The starting design is an antibody Fv directed at an ABM domain-containing protein. All structures and binding effects described here are computed predictions, not experimental findings.

Target: MEEHFVWVTTRRIRPGTLEDFEKAWRPAIRPQGMHRALAYWSEDGQEITGVSFWDSKEACESWRASEPEAQRRAAMAPYIVEERDGFYRGRELVIPGGSPG

Starting design: VH: QVQLVQSGAEVKKPGSSVKVSCKASGYTSPFALFSWVRQAPGQGLEWIGGINVLNDKTNYNAKFQGRVTITVDKSTTTAYMELSSLRSEDTAVYFCARIDYGTFMLGMDVWGQGTTVTVSS VL: DIQMTQSPSSLSASVGDRVTITCKASQSIYKLLAWYQQKPGKAPKFLIYAASKRASGVPDRFSGSGSGTDFTLTISSLQPEDFATYFCQQDYTFRFTFGQGTKLEIK

In silico complex, binder last:
Amino acid sequence: MEEHFVWVTTRRIRPGTLEDFEKAWRPAIRPQGMHRALAYWSEDGQEITGVSFWDSKEACESWRASEPEAQRRAAMAPYIVEERDGFYRGRELVIPGGSPG
Amino acid sequence: QVQLVQSGAEVKKPGSSVKVSCKASGYTSPFALFSWVRQAPGQGLEWIGGINVLNDKTNYNAKFQGRVTITVDKSTTTAYMELSSLRSEDTAVYFCARIDYGTFMLGMDVWGQGTTVTVSS
Amino acid sequence: DIQMTQSPSSLSASVGDRVTITCKASQSIYKLLAWYQQKPGKAPKFLIYAASKRASGVPDRFSGSGSGTDFTLTISSLQPEDFATYFCQQDYTFRFTFGQGTKLEIK
Repeated sequence: MEEHFVWVTTRRIRPGTLEDFEKAWRPAIRPQGMHRALAYWSEDGQEITGVSFWDSKEACESWRASEPEAQRRAAMAPYIVEERDGFYRGRELVIPGGSPG
Repeated sequence: QVQLVQSGAEVKKPGSSVKVSCKASGYTSPFALFSWVRQAPGQGLEWIGGINVLNDKTNYNAKFQGRVTITVDKSTTTAYMELSSLRSEDTAVYFCARIDYGTFMLGMDVWGQGTTVTVSS
Repeated sequence: DIQMTQSPSSLSASVGDRVTITCKASQSIYKLLAWYQQKPGKAPKFLIYAASKRASGVPDRFSGSGSGTDFTLTISSLQPEDFATYFCQQDYTFRFTFGQGTKLEIK
């Protein structure tokens, strides 16, 4: 029933740069209105998917327009071969008998 | 507007070293990479190496590894390239150039005027 | 290291001609290719980045295309000021490499 706004990024990075990219990728401050973030790496370590969960579309748009985000994007830019964004509305799928934790 | 101003022409003997400077004037981004590129008379462009200003990491063309050192002085926004054990085939015009990742135009958008280095006995 | 091979090495063309220069990478560089123009006695000038995006102030007669290993620079209607040598450059790795250059002479 709780619906949230989701910003998904997929980025291919230059070979051998995962460690440097990850340092640039982490926000310097916690974005206001973001309540969860997940990161996934492809098996070859060259494609990274980020998933962030936001209280609202307006909160995500406000962060995306912010100076800290602009600086974060500039810090990542040396390592990015290609990237794309997706924006979604969604809710957690509750599955009975769930896993630990 | 950003400009890159390089140090003046050099005449060197074989076996010596040369250090060329490249001062950035105007606004400079902390998200810059400075590159050095040379061009021998009548020849094409040859990348020598570069330095990422944000993290100080250097990359060098394997041909020059061991005899080139590239540094940046962030307080003066000046890049340096030092090439040692000079030979006559190192005679070239040496350019500095900049990539500014903050603009997301991923290329060497500003070039210095070039520094002629002549190596002769 | 990634080898960049341009063709042709030189060409002559007339004002108004459509000119095509190619660049081939020894391995996939995706779209991480730039083009530069150099006139005699001058530093190179930035033309194209990301294979197809024009740098600021570059006339729209210049266009780039390609991905992977094969790339093309096209000048749709050659002007007298386009006499120059053109270089491609890969930036997929931080050990940048240039093509050998293509000298364009205007008849």

Numbering is sequential along each chain. Binder residues are labelled VH or VL, and unlabelled residues belong to the target.

VH covers an alanine-rich helical surface: VH F31 rests on Q71, A74 and A75, VH L54 on A75, VH Y101 on A77 and P78, and VH F104 on R73, A74 and A77. VH N55 hydrogen-bonds to Y79, and VH K57 forms a salt bridge with D20. Alongside, VL Y30, VL L32 and VL Y92 gather around V81, while VL D91, VL Y92 and VL F94 engage the loop residue R14.

## VL Y92D

The VL Y92D mutation severely compromises predicted affinity relative to the starting design, the initial reference. This CDR-L3 tyrosine lies against P15 and V81 and makes a backbone hydrogen bond to R14. With aspartate, the binder cannot be placed confidently, plausibly because a short, charged side chain covers those nonpolar residues poorly.

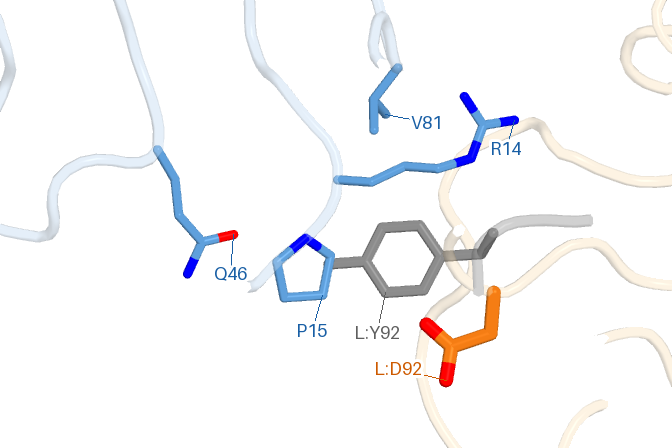
VL Y92D is laid onto the earlier pose near R14, P15, Q46 and V81, with the old side chain gray, the new one orange and target residues blue. Only one of the repeated predictions is pictured each time, with dashes for its possible hydrogen bonds; a bond that most other predictions lack is treated as absent in the text.

## VH N55L, VH F104Y and VL L32F

With VH N55L, VH F104Y and VL L32F together, modelled binding drops sharply. The mutations remove the amide that bonds to Y79, add a hydroxyl to the ring on R73, A74 and A77, and enlarge the residue against V81. No reliable pose emerges, and this variant alone cannot apportion the loss.

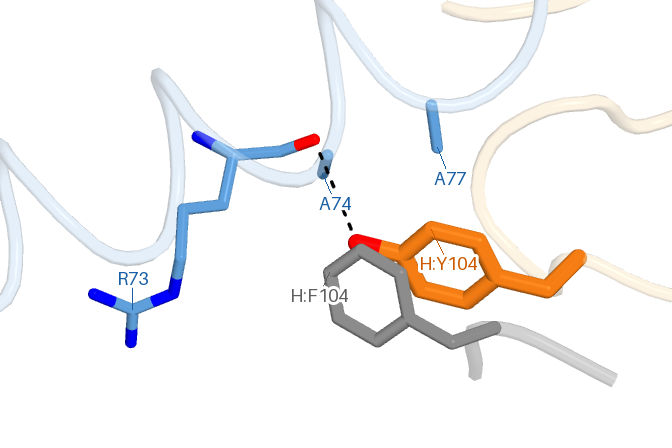
VH F104Y is shown with target R73, A74 and A77.

## VL L32F

The form carrying only VL L32F is predicted to perform far worse than the reference. The CDR-L1 leucine sits on V81, and its replacement leaves the binding mode uncertain. Both side chains are hydrophobic, so size or shape is the likely problem. This mutation could suffice to explain the preceding loss, though that does not clear the two VH mutations.

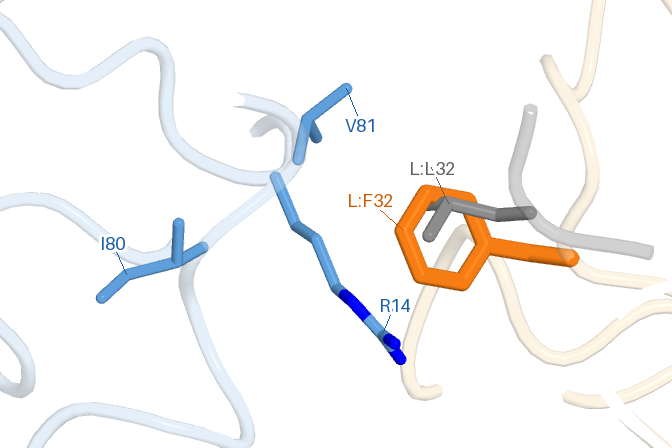
VL L32F is shown with target R14, I80 and V81.

## VH L106R

VH L106R strengthens the predicted interaction, and the variant becomes the reference. The CDR-H3 leucine has no consistent target contact, whereas arginine hydrogen-bonds to the backbone of A77 and I80. These bonds appear to outweigh the cost of approaching the positively charged R14. Elsewhere, VL Y30 gains a hydrogen bond to R12, VL F94 reaches T17, and VL Y92 trades its backbone bond to R14 for a hydrogen bond to Q46.

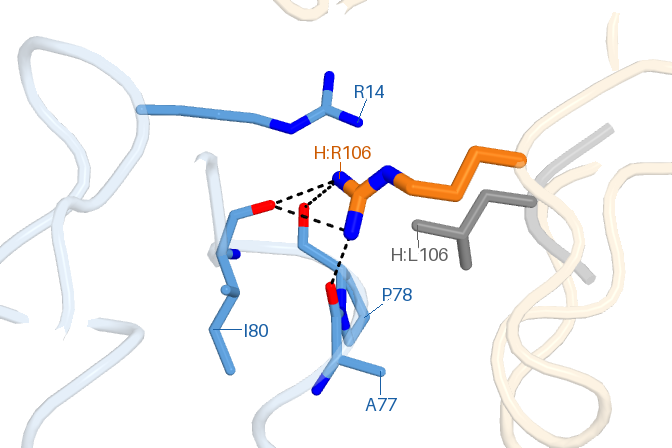
VH L106R is shown with target R14, A77, P78 and I80.

## VL Y30I

Given VL Y30I, computed binding drops. In CDR-L1, isoleucine still meets R12 and V81 and also reaches E82, but it cannot make the tyrosine's hydrogen bond to R12. The bond from VL Y92 to Q46 disappears too. Nonpolar contact alone seems an incomplete substitute here, and the tyrosine stays.

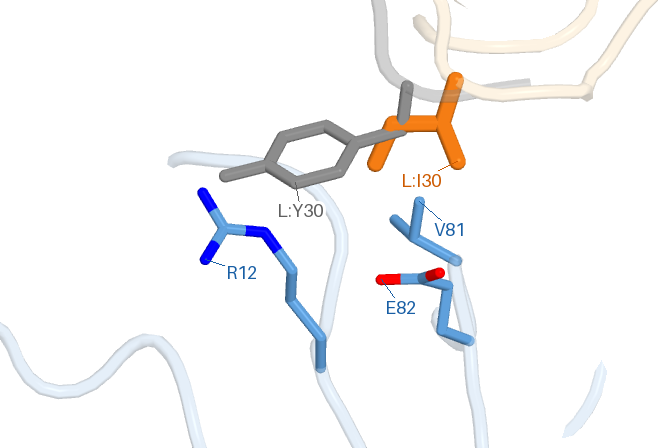
VL Y30I is shown with target R12, V81 and E82.

## VH Y101W, VH R106I and VL F94Y

As for VH Y101W, VH R106I and VL F94Y, the binder ends up binding far worse in the model. Isoleucine cannot supply the arginine's hydrogen bonds to A77 and I80, and the other mutations alter two rings that both touch P78. Without a dependable pose, the loss cannot be traced to any one change.

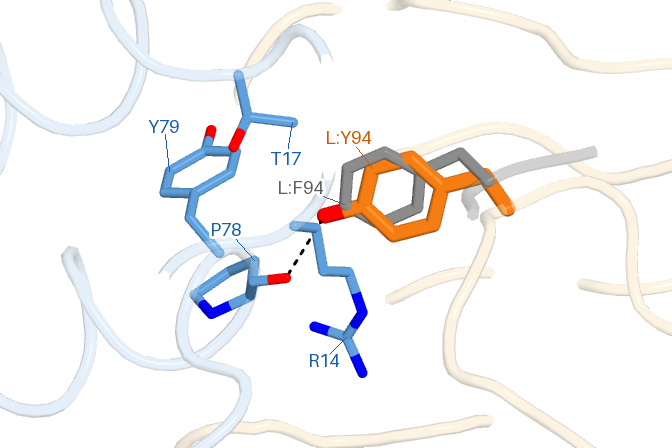
VL F94Y is shown with target R14, T17, P78 and Y79.

## VH Y101N

The VH Y101N mutation greatly reduces predicted affinity. Tyrosine spans A77 and P78 from CDR-H3, while the smaller asparagine reaches only P78, and VL F94 also leaves T17. A polar amide probably suits this alanine and proline surface less well than a broad ring does.

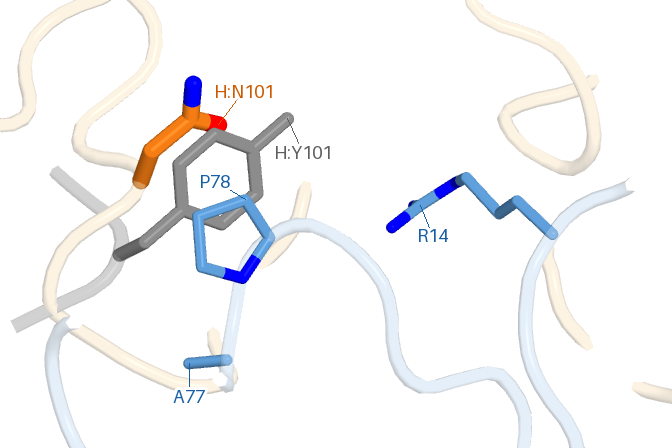
VH Y101N is shown with target R14, A77 and P78.

## VH G102Y

With VH G102Y, binding rises, according to the model. The CDR-H3 glycine only grazes A74, whereas tyrosine lies across A70 and A74 and hydrogen-bonds to E67. The small alanines likely leave room for the ring, with the glutamate accepting a bond from its hydroxyl. VL Y30 adds contact with E82, VL Y92 switches its bonding from Q46 back to R14, and VL F94 loses T17. The new reference carries VH G102Y and VH L106R.

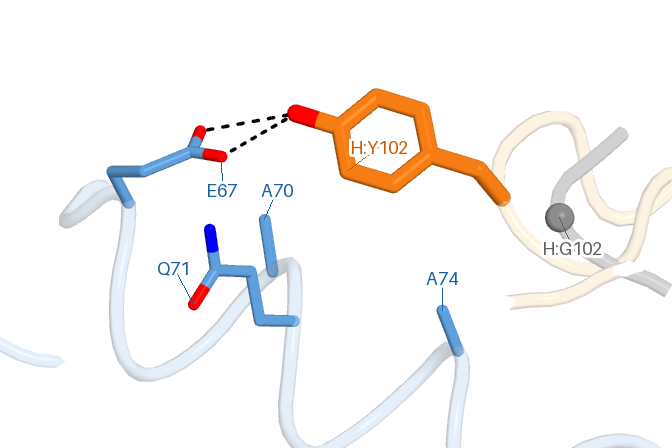
VH G102Y is shown with target E67, A70, Q71 and A74.

## VH F34Y, VH N55T and VL T93W

The form with VH F34Y, VH N55T and VL T93W is predicted to perform on a par with the reference, which is retained. VH position 34 makes no lasting contact with either ring. In CDR-H2, threonine gives up the hydrogen bond to Y79 and merely brushes it. The tryptophan finds no steady partner, and VL F94 slips off P78. The level result suggests that the Y79 bond is dispensable.

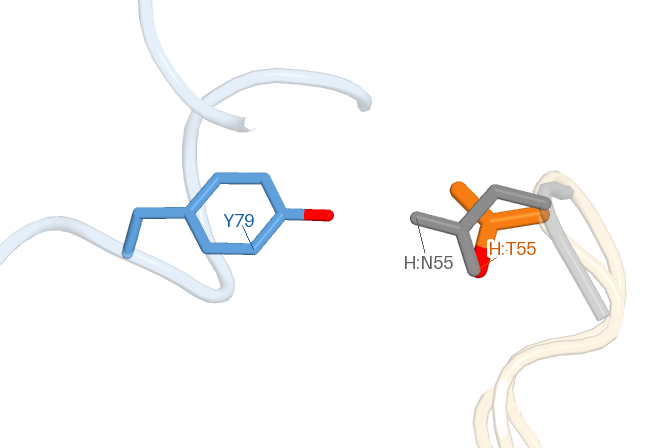
VH N55T is shown with target Y79.

## VH F34Y, VH M105K and VL T93W

Combining VH F34Y, VH M105K and VL T93W leaves the predicted interaction about as strong as before, and the reference stands. Neither VH position engages the target before or after. VL W93 now rests on P15, while VL F94 loses P78 and Y79. These shifts may offset each other or may each matter little.

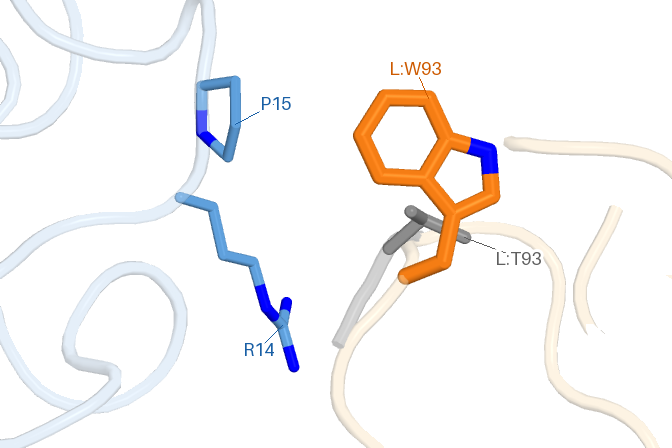
VL T93W is shown with target R14 and P15.

## VH M105K

Given VH M105K alone, computed binding stays level. Neither methionine nor lysine holds a target contact at this CDR-H3 position, which probably explains why the added charge is tolerated. The mutation is not kept.

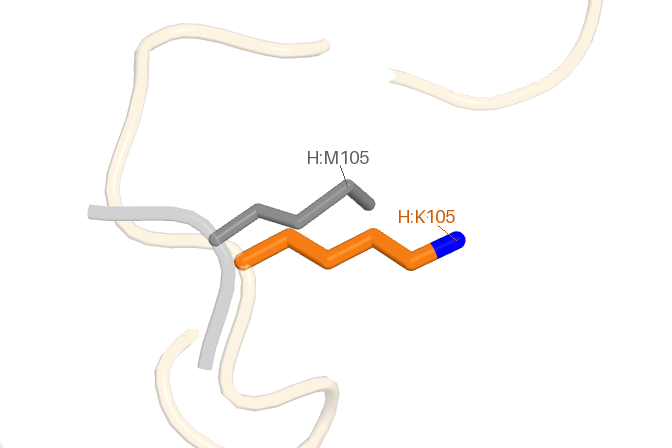
VH M105K is shown with no target residue close enough to be drawn.

## VL T93W

As for VL T93W alone, the binder is expected to bind about as well as before. The CDR-L3 threonine skims R14, and tryptophan instead leans on P15. That new contact brings no evident benefit, and the reference is unchanged.

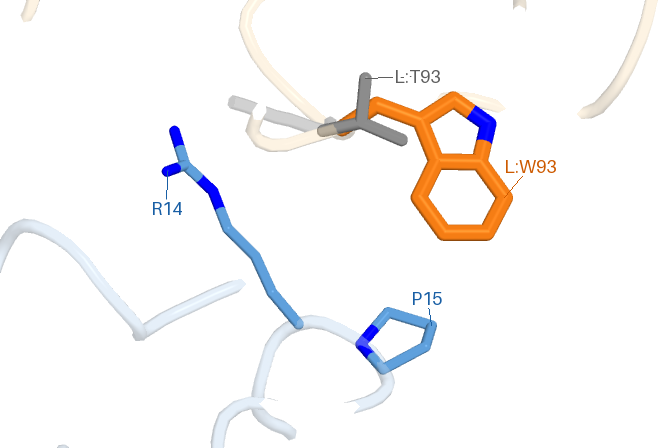
The single mutation VL T93W is shown with target R14 and P15.

## VH Y101K

The VH Y101K mutation heavily compromises predicted affinity. A flexible, charged chain replaces the ring on A77 and P78, and the model settles on no trustworthy arrangement. As with asparagine, loss of the ring's nonpolar surface is a likely cause.

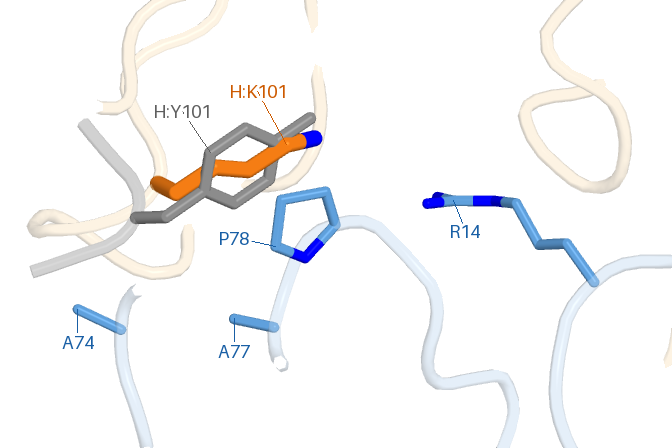
VH Y101K is shown with target R14, A74, A77 and P78.

## VH Y101E

With VH Y101E, modelled binding drops steeply. The pose is again unresolved, so the glutamate's contacts are unknown. Neutral, positive and negative polar replacements all fare badly, which points to the missing tyrosine over A77 and P78 more than to any particular charge.

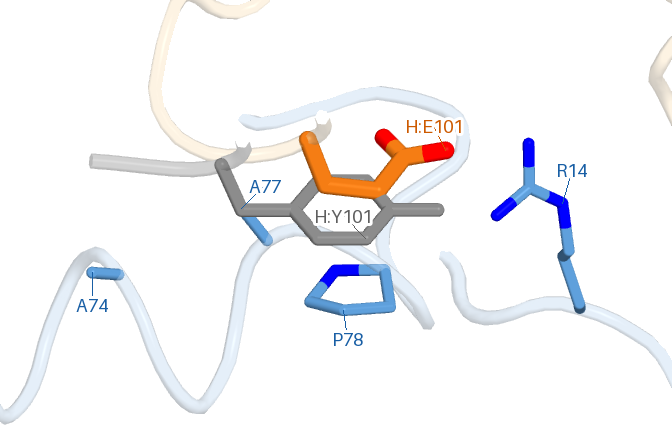
VH Y101E is shown with target R14, A74, A77 and P78.

## VH N55T, VH F104G and VL T93W

The form with VH N55T, VH F104G and VL T93W is predicted to perform better than the reference, and all three mutations are kept. VH T55 only brushes Y79, and VL W93 meets P15. VH F104, by now touching only R73, gives way to a glycine without steady contact, and VL F94 loses R14, P78 and Y79. These changes, mostly losses, do not explain the gain. VH F104G is the only mutation not already seen in a neutral variant, but it is never tested alone, so the credit belongs to the combination.

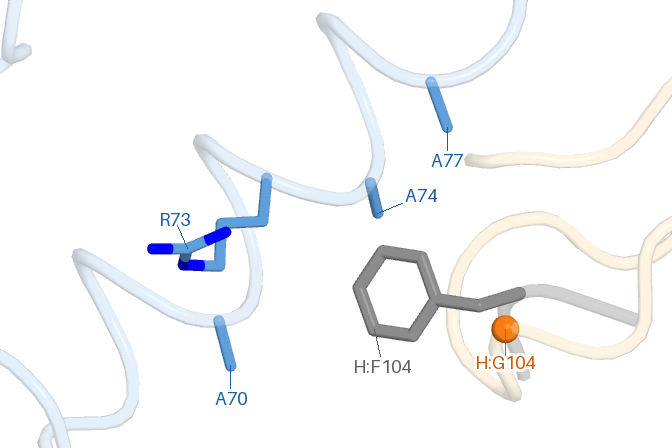
VH F104G is shown with target A70, R73, A74 and A77.

## Resulting design and target preferences

This last variant is the best overall, carrying VH N55T, VH G102Y, VH F104G, VH L106R and VL T93W. It is predicted to bind far better than the starting design, with moderate confidence in the modelled interface.

Final design: VH: QVQLVQSGAEVKKPGSSVKVSCKASGYTSPFALFSWVRQAPGQGLEWIGGINVLTDKTNYNAKFQGRVTITVDKSTTTAYMELSSLRSEDTAVYFCARIDYYTGMRGMDVWGQGTTVTVSS VL: DIQMTQSPSSLSASVGDRVTITCKASQSIYKLLAWYQQKPGKAPKFLIYAASKRASGVPDRFSGSGSGTDFTLTISSLQPEDFATYFCQQDYWFRFTFGQGTKLEIK

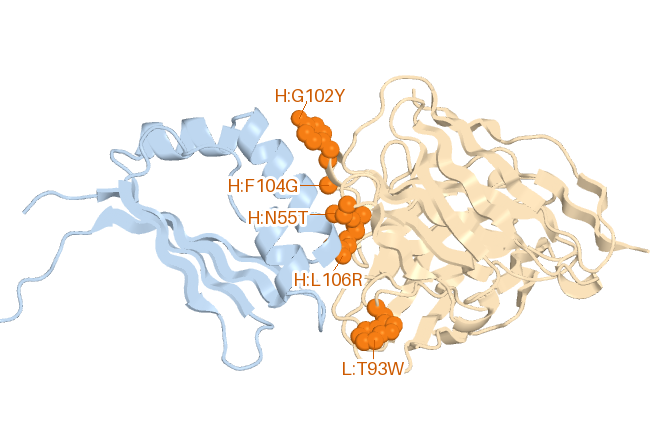
The final complex is shown with the target pale blue, the binder pale orange and the side chains that differ from the start as orange spheres.

The predictions favor aromatic cover of the target's alanine-rich helical surface, with VH Y101 over A77 and P78, and VH Y102 over A70 and A74 while bonding to E67. They also favor a long hydrogen-bond donor, VH R106, reaching the backbone of A77 and I80. Around V81, they prefer tyrosines at VL 30 and VL 92 and leucine at VL 32. VH F31, VH L54, VH K57 and VL D91 also contact the target, but alternatives there are untested.

VH 34, VH 55, VH 105 and VL 93 appear tolerant of the substitutions tried, and the ring at VH 104 is dispensable in the final combination. The predictions argue against polar or charged replacements for the ring at VH 101, aspartate at VL 92, the bulkier phenylalanine at VL 32, and isoleucine at VL 30.